# Design review: an antibody Fv against a ComEA family protein

The target is a ComEA family DNA-binding protein from Thomasclavelia.

Target sequence: MQLPEGENLISLNNASKEQLMTIKGIGDKTADKIIEYRQKQRFNMIEDIKNISGIGDKTYLRIRSLLCL

Starting Fv, numbered sequentially along each chain: VH: QVQLQESGPGLVKPSETLSLTCTVSGYSISGLYYWNWIRQPFGKGLEWMGYIEFDGDTTFNPSLKNRVTISRDTSKNQFSLKLSSVTAADTAVYYCARTLLAGAKLYWGQGTTVTVSS VL: DIQMTQSPSSLSASVGDRVTITCRASQDISSLLNWYQQKPGKAPKLLIYYASKLQSGVPSRFSGSGSGTDYTFTISSLQPEDIATYFCQQFYNYQSTFGGGTKLEIK

In silico complex, binder last:
């Protein structure tokens, strides 16, 4: 999927908490869990976000196109 | 370049349904964006009405949810607003707008004025 | 439902002045706030996103700051072309609400 010029995906490994929270389905607690996860190990593929409690299959399918590593 | 253009009647009678269409060019409405309707009464602030997501799910402003419907026609690359039971308070400029992330950066259409009057 | 209180509602200033506009949220919105400029008869134009980040192509005299509930938009040296109405937009709960707007005029 191609983004228009000037649009950027949200990096799982580098995005700020505020950037993560712009994604529908990623609230305050979920964003904290993502940051805690990546402090212990890097995300190696977009699917790894499903290891975060609160992100199920339906949420993943909605948001996966907004993410990058 | 993605462009959004509102169209529809400029005059609607009280108690009737306001109906507007946003025609999108340069990008598929089934792509990544969320597709919004936002209105602005003359000399007043902006009010977000709702959006339809790239997968067809809708979300509405709770203060309007009983009156608002947002739909799409992917074959025409259009999404539409219906607002039921209008009154003079619904007179406003109506904008369609796109955003990549829910509620983040908004990229606006030109706006169309709808007047509710007998 | 998150309420945004924007002040002042109108403002008159001279070319070269520093102009400050504030938005206060009814709860912590974690810097999920944008600022827009709207000229008469035109759609709003994005100036600042995520409270403090300057949109591409926007002059550096525009800036934003703040966190939690209190947010500030600043024009460091007012120019004649900055006559407009300015709005904040919060998007913390995935449902946007807007400040009431500030109409800026030049003396």
């Amino acid at each position: 999927m191609q983004l228009p010029e000037g649009e950027n995906l949200i990096s799982l490994n580098n995005a700020s908490k505020e950037q993560l929270m712009t994604i529908k389905g990623i609230g305050d607690k979920t964003a904290d869990k993502i940051i805690e996860y990546r402090q212990k190990q890097r995300f190696n593929m977009i699917e790894d976000i499903k290891n975060i409690s609160g992100i199920g299959d339906k949420t993943y399918l909605r948001i996966r196109s907004l993410l990058c590593l | 370049q993605v462009q959004l253009q509102e169209s529809g009647p400029g005059l609607v009678k009280p108690s009737e349904t306001l109906s507007l269409t946003c025609t999108v060019s340069g990008y598929s409405i089934s792509g990544l964006y969320y597709w919004n309707w936002i209105r602005q009464p003359f000399g007043k602030g902006l009010e977000w009405m709702g959006y339809i997501e790239f997968d067809g799910d809708t979300t509405f402003n709770p203060s309007l949810k009983n009156r608002v419907t947002i739909s799409r026609d992917t074959s025409k690359n259009q999404f539409s607003l219906k607002l039921s039971s209008v009154t003079a308070a619904d007179t406003a400029v109506y904008y369609c707008a796109r955003t990549l992330l829910a509620g983040a950066k908004l990229y606006w259409g030109q706006g169309t004025t709808v007047t509710v009057s007998s | 439902d998150i309420q945004m209180t924007q002040s002042p509602s109108s403002l008159s200033a001279s070319v070269g002045d520093r102009v400050t506009i504030t938005c206060r949220a009814s709860q912590d919105i974690s810097s999920l706030l944008n600022w827009y400029q709207q000229k008469p008869g035109k759609a709003p134009k994005l100036l600042i996103y995520y409270a403090s980040k300057l949109q591409s192509g926007v002059p550096s005299r525009f800036s934003g700051s703040g966190s939690g509930t209190d947010y500030t938009f600043t024009i460091s040296s007012l120019q004649p072309e900055d006559i407009a109405t300015y709005f904040c937009q919060q998007f913390y709960n995935y449902q946007s609400t807007f400040g009431g707007g500030t109409k800026l005029e030049i003396k």

Every structure and every verdict on binding here comes from computation, and none from experiment.

## Heavy-chain loops and the neighboring CDR-L3

The first mutant pairs H:L101F in CDR-H3 with L:F91L in CDR-L3 (H: and L: mark the binder's heavy and light chains, and target residues carry no prefix). Its predicted affinity stays about level with that of the starting design, which remains the incumbent.

H:L101 rests against the target's L66. Phenylalanine keeps that contact and also reaches I10, T22 and I23, while H:Y107 picks up E7. Position L:91 only grazes T22 with either side chain. The wider hydrophobic contact looks useful, and the contacts do not explain why it brings no predicted gain.

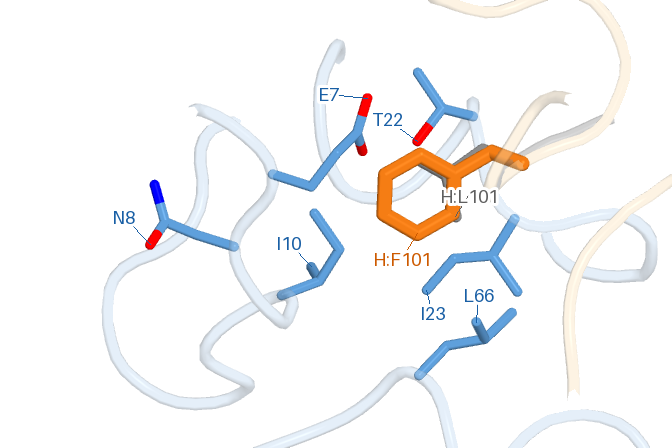
H:L101F is shown with target residues I10, T22, I23 and L66, with the old side chain in gray, the new one in orange and the target's residues in blue. Only one of the repeated predictions is pictured each time, with dashes for its possible hydrogen bonds; some don't hold up in repeat predictions, and the text doesn't count them.

According to the prediction, H:L32F together with L:F91H makes the binder worse at holding the target. In the incumbent, H:L32 of CDR-H1 lies against M1, L3, S65 and L66, a mostly nonpolar patch formed by the two ends of the target sequence. The mutant cannot be placed reliably on the target, so its contacts are unknown. A rigid ring may fit this patch less well than leucine, or histidine may be too polar for L:91, but the two effects cannot be separated.

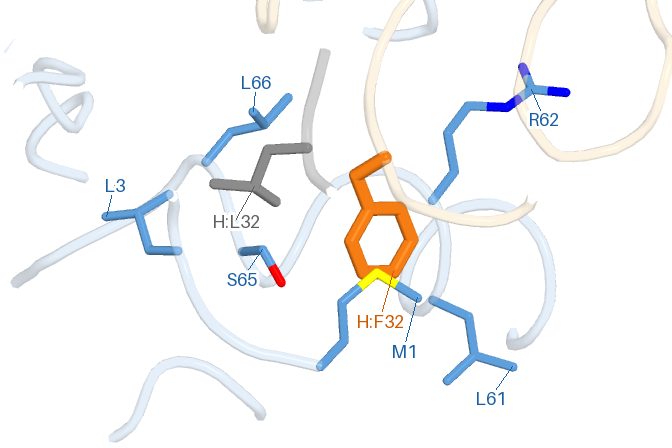
H:L32F is shown with target residues M1, L3, S65 and L66.

## Around the target's E18 to K24 stretch

Under L:L32Y, in CDR-L1, predicted affinity for the target goes down. The incumbent's leucine sits against E18 and M21 on a target helix, and with tyrosine there is no dependable model of the complex. This swap comes alone, so the loss belongs to it. The larger ring or its polar hydroxyl could be hard to accommodate against the helix.

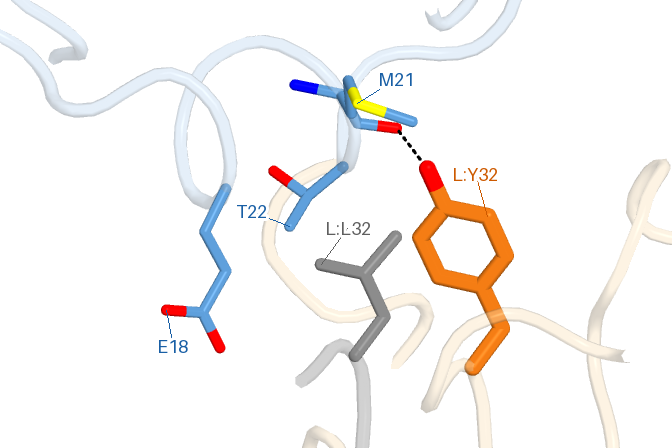
L:L32Y is shown beside target residues E18, M21 and T22.

The mutant combining H:Y34H and H:L101H is predicted to be, in all likelihood, a worse binder. Before the swaps, H:Y34 of CDR-H1 only brushes K24, and H:L101 meets L66. Afterward the binding arrangement is too uncertain to read. Position H:101 has accepted both leucine and phenylalanine, so a more polar histidine may be a poor partner for L66, although H:Y34H could also contribute.

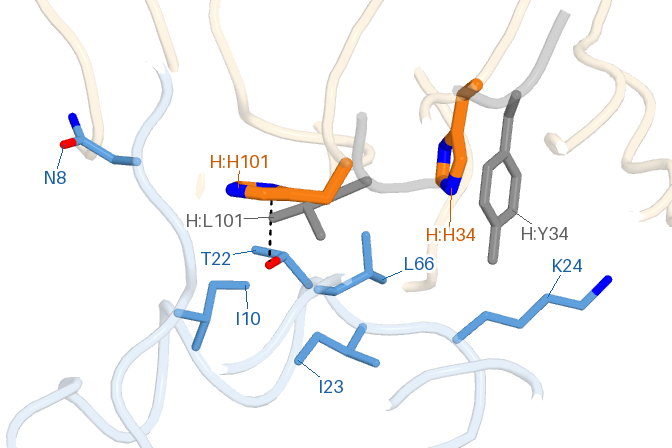
H:L101H and H:Y34H are shown with target residues I10, T22, I23, K24 and L66.

With H:T59R and L:L32E, the modelled grip on the target is far looser than before. H:T59 of CDR-H2 hydrogen-bonds to K24 in the incumbent, and L:L32 lies against E18 and M21. No trustworthy placement emerges for the mutant, but charge repulsion is a reasonable inference. The swaps would put an arginine beside a target lysine and a glutamate beside a target glutamate, and either or both could account for the loss.

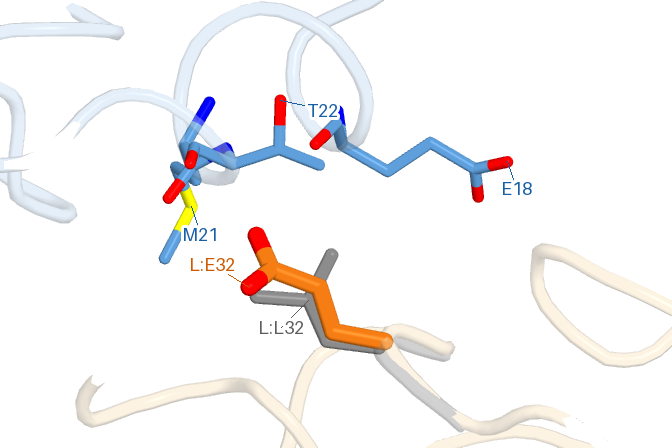
L:L32E, laid onto the earlier design's pose, is shown with target residues E18, M21 and T22.

L:L32F leaves predicted affinity roughly where the incumbent has it. Phenylalanine covers E18 and M21 just as leucine does and finds no new partner. Since a ring fits here, the earlier loss with tyrosine more plausibly comes from its hydroxyl, through added length or polarity. The incumbent keeps its leucine.

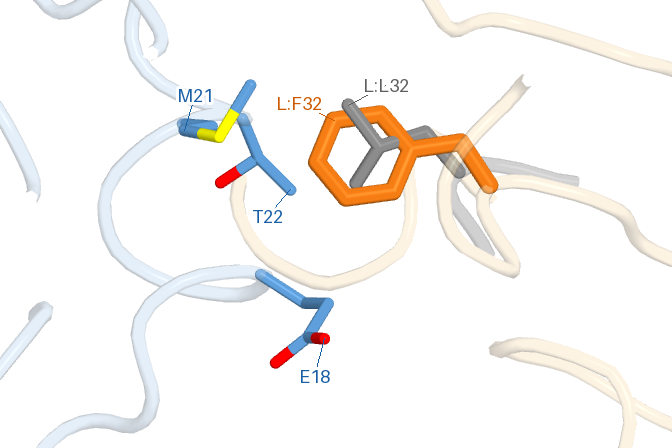
L:L32F is shown beside target residues E18, M21 and T22.

## CDR-L3 and the target's M21 to I26 stretch

The prediction has L:L32M with L:Y94V making the binder worse at holding the target. In the incumbent, L:Y94 lies along I23 and K24 and hydrogen-bonds to the backbone of I23 and I26, in the loop that follows the helix. The mutant has no reliable bound structure. Valine lacks both the reach and the hydrogen-bonding group of tyrosine, which is a likely cost, though the methionine facing E18 and M21 may share the blame.

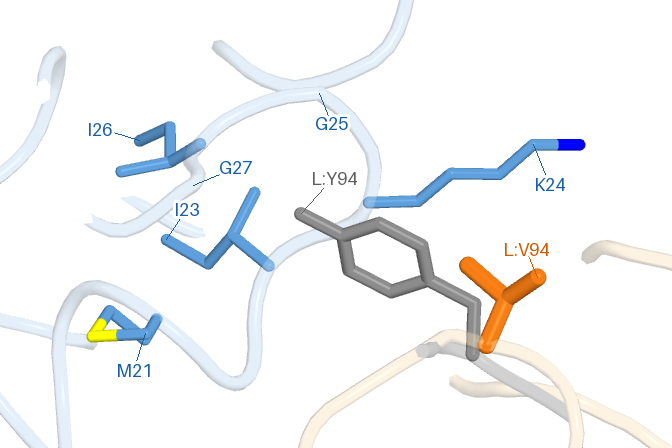
L:Y94V is shown with the target loop from I23 to G27.

Under L:Y94D alone, computed affinity goes down. The mutant's position on the target is again uncertain, but this time the loss can be assigned to L:94. Aspartate is short and charged, and it normally cannot donate a hydrogen bond from its side chain. It probably replaces neither the ring's contact with I23 and K24 nor the hydroxyl's bonds to the loop backbone.

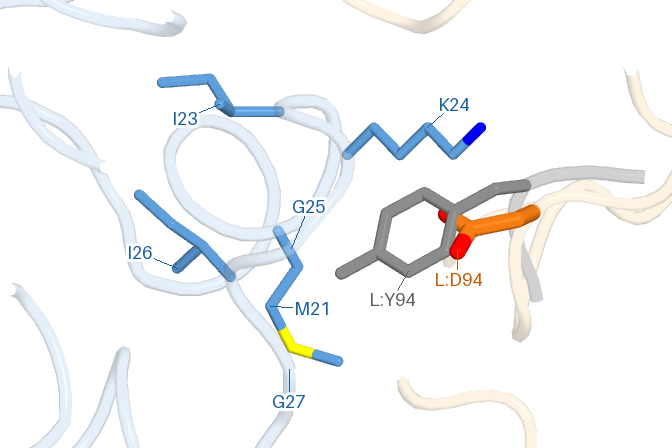
L:Y94D is shown with target residues I23, K24, G25 and I26.

L:Y92F is, by the prediction, probably a neutral change. Either ring rests on M21, which suggests that the hydroxyl contributes little here. Elsewhere, L:Y50 loses its contact with E18 at no evident cost. The swap is not carried forward.

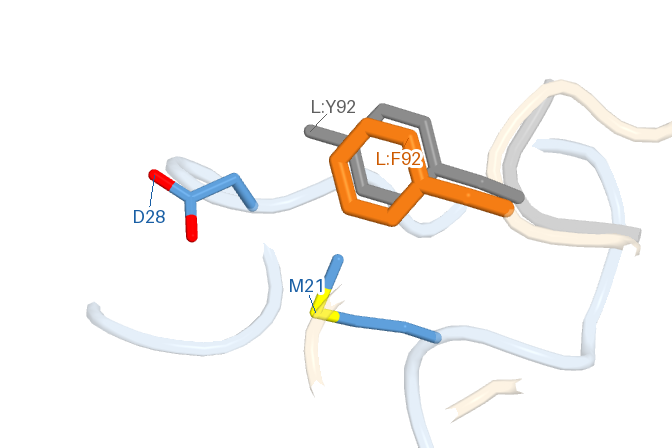
L:Y92F is shown with target residues M21 and D28.

The mutant carrying L:L32V and L:Y94S has a looser predicted grip than the incumbent. Both swaps shorten a side chain that touches the target, L:L32 at E18 and M21 and L:Y94 along the loop, and the resulting complex is too uncertain to inspect. Serine has a hydroxyl, but probably holds it too far from the backbone that tyrosine reaches. That reading agrees with the other short residues tried at L:94, although the valine's share is unknown.

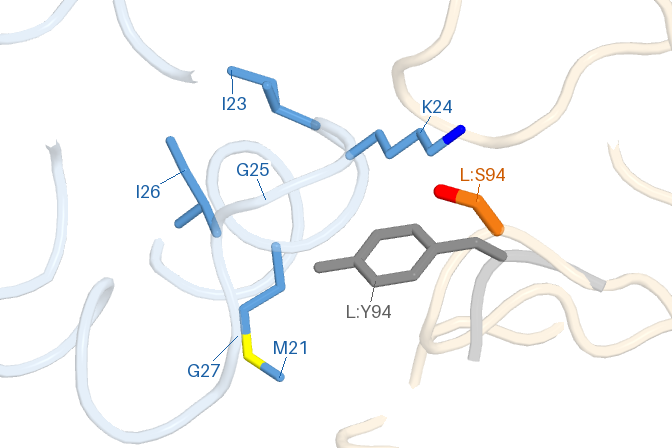
L:Y94S is shown with target residue M21 and the loop from I23 to G27.

## The rim at CDR-L1 and CDR-H1

With H:Y34S and L:S31P, the incumbent's predicted affinity is essentially retained. H:Y34 and L:S31 only skim K24 and E18, respectively, and neither replacement keeps a consistent contact. Meanwhile H:R98 gains a salt bridge to E7 and H:A104 meets T22. The original contacts may matter little, or the new ones may offset their loss. The starting design remains the incumbent.

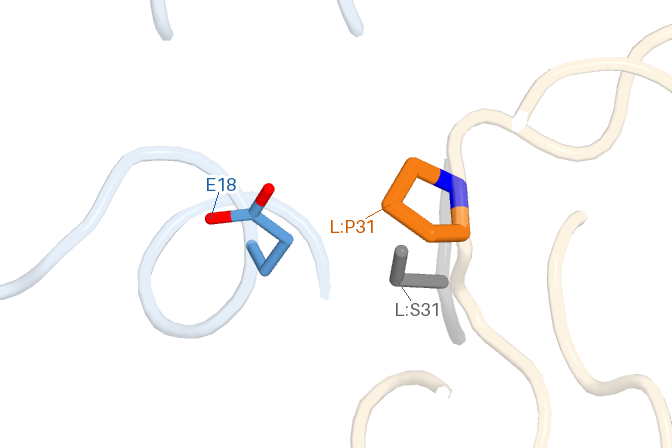
L:S31P is shown with target residue E18.

According to the prediction, L:S30Y makes the binder better at holding the target. Serine hardly reaches E18 and M21, whereas tyrosine lies against M21 and extends to D28. Across the interface, H:L101 gains contact with the target's L9. Aromatic rings pair well with methionine, and the likely benefit is that this one covers surface the serine leaves open. This mutant becomes the incumbent, and L:S30Y is carried forward.

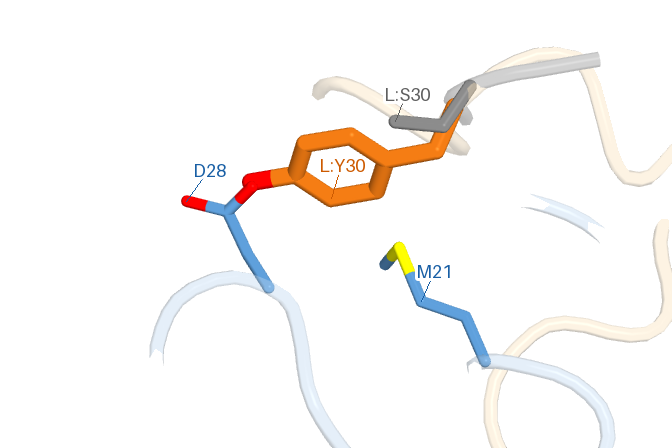
L:S30Y is shown with target residues M21 and D28.

## CDR-H2 and the target's basic patch

Under H:E53Q, expected affinity goes down from that of the new incumbent. There, H:E53 forms a salt bridge with K24, while glutamine makes only glancing contact with K24 and R62. Other contacts also disappear: the hydrogen bond from H:Y27 to the Q2 backbone, H:L32 against L3, and H:L100 against E7. Glutamine has nearly the shape of glutamate, so the negative charge is probably what this basic patch rewards. H:E53 stays.

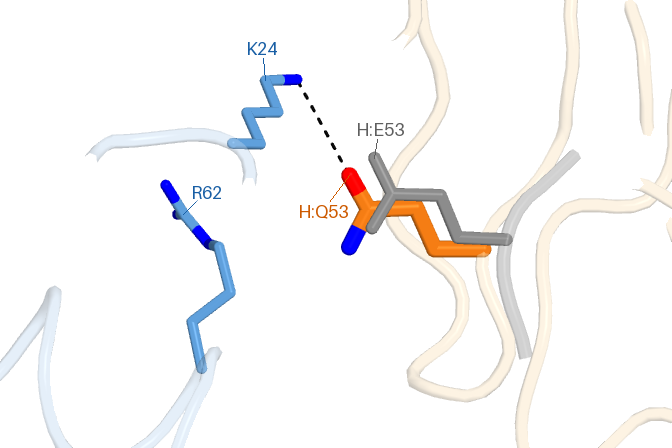
H:E53Q is shown with target residues K24 and R62.

## CDR-H3, CDR-L3 and CDR-L2

The pairing of H:L100R with L:Y94H comes out of the calculation as probably a worse binder. Arginine keeps the leucine's contact with E7, adds a salt bridge to it, and both touches N8 and hydrogen-bonds to its backbone. In this incumbent, L:Y94 lies against T22 and I23 and bonds to the T22 backbone. Histidine lies against I23 and K24 and lacks that bond.

H:D55 gains a salt bridge to R62, but H:Y27 lets go of Q2, H:L32 of L3 and H:L101 of L9. The new polar contacts may not repay those losses and the cost of stripping water from an arginine. Neither swap is isolated, and the incumbent is unchanged.

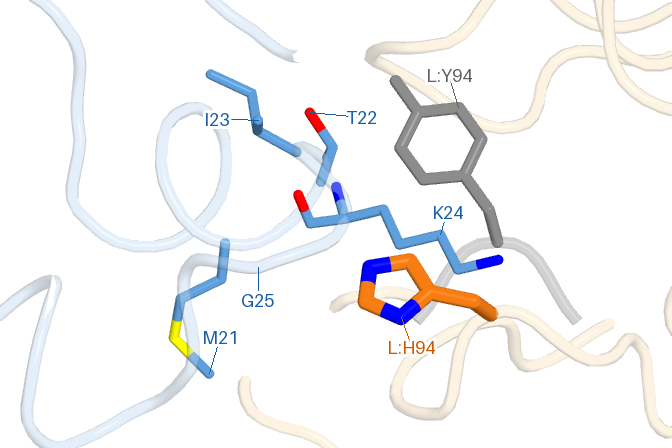
L:Y94H is shown with the target's M21 to G25 stretch.

With L:Y50M and L:Y94H, the predicted grip on the target is far tighter than before. In CDR-L2, methionine keeps the tyrosine's contacts with E18 and T22 and gives up Q19. This time histidine at L:94 preserves the hydrogen bond to the T22 backbone, and it rests on K24.

The Fv also shifts on the target. H:L32 moves from L3 to P4, H:Y33 bonds to the E5 backbone, and H:D55 forms a salt bridge with K58, while H:Y27 releases Q2 and P4. A slimmer, flexible side chain at L:50 may let the whole binder settle differently. Because L:Y94H appears in both a loss and a gain, methionine is tempting to credit, but neither swap is tested alone. Both pass into the new incumbent.

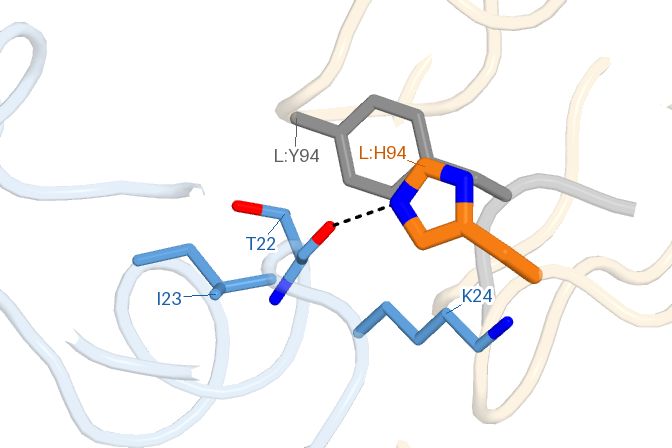
L:Y94H is shown with target residues T22, I23 and K24.

L:M50W leaves predicted affinity greatly diminished against that incumbent. Tryptophan touches Q19 in place of E18 and T22, and the binder shifts again. H:V2 and H:Y27 meet P4, and H:L32 leaves P4 for S65. The bond from H:Y33 to E5 and the bridge from H:D55 to K58 are both lost. This single swap undoes much of the preceding rearrangement, which supports the idea that a bulky ring at L:50 obstructs the more favorable fit. Methionine stays.

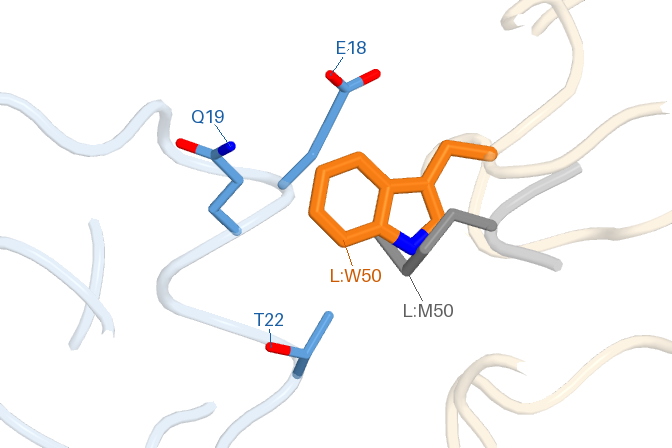
L:M50W is shown with target residues E18, Q19 and T22.

## The whole interface

The best design carries L:S30Y, L:Y50M and L:Y94H with an unchanged heavy chain. It is predicted to bind far better than the starting design, and confidence in its modelled interface is moderate.

Final Fv: VH: QVQLQESGPGLVKPSETLSLTCTVSGYSISGLYYWNWIRQPFGKGLEWMGYIEFDGDTTFNPSLKNRVTISRDTSKNQFSLKLSSVTAADTAVYYCARTLLAGAKLYWGQGTTVTVSS VL: DIQMTQSPSSLSASVGDRVTITCRASQDIYSLLNWYQQKPGKAPKLLIYMASKLQSGVPSRFSGSGSGTDYTFTISSLQPEDIATYFCQQFYNHQSTFGGGTKLEIK

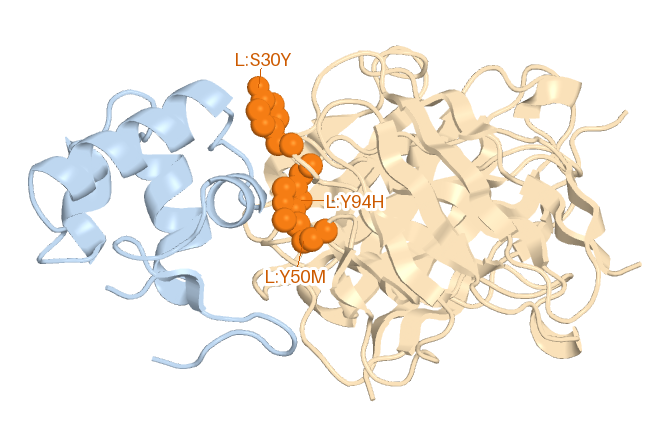
The final complex is shown with the target in pale blue, the binder in pale orange and the side chains that differ from the start as orange spheres.

Along the target helix bearing E18, M21 and T22, the predictions favor uncharged side chains sized to each site. That means tyrosine at L:30, which covers M21 and in the final model hydrogen-bonds to D28, leucine or phenylalanine at L:32, and tyrosine or phenylalanine at L:92. At L:50 they favor flexible methionine, in combination with histidine at L:94, where a ring able to hydrogen-bond to the target backbone appears useful.

Opposite the target's basic residues, they favor acidic and polar groups in CDR-H2. In the final model H:E53 bridges K24 and R62, H:D55 and H:D57 pair with K58, and H:Y51 and H:T59 hydrogen-bond to K24. Of these, only H:E53 is tested by a lone swap. The heavy chain also supplies nonpolar contact, with H:L32 and H:Y33 on P4, H:F54 on L61 and R62, and H:L101 on L66, while the CDR-H3 backbone bonds to E7 and T22.

The predictions argue most directly against neutralizing H:E53, and against tryptophan at L:50, tyrosine at L:32 and aspartate at L:94. With less certainty, the paired swaps warn against other short residues at L:94, a polar residue at H:101, and like charges beside K24 or E18. Added contacts in CDR-H3 bring no predicted gain in the combinations tried, so a swap is best judged by how the whole Fv sits afterward.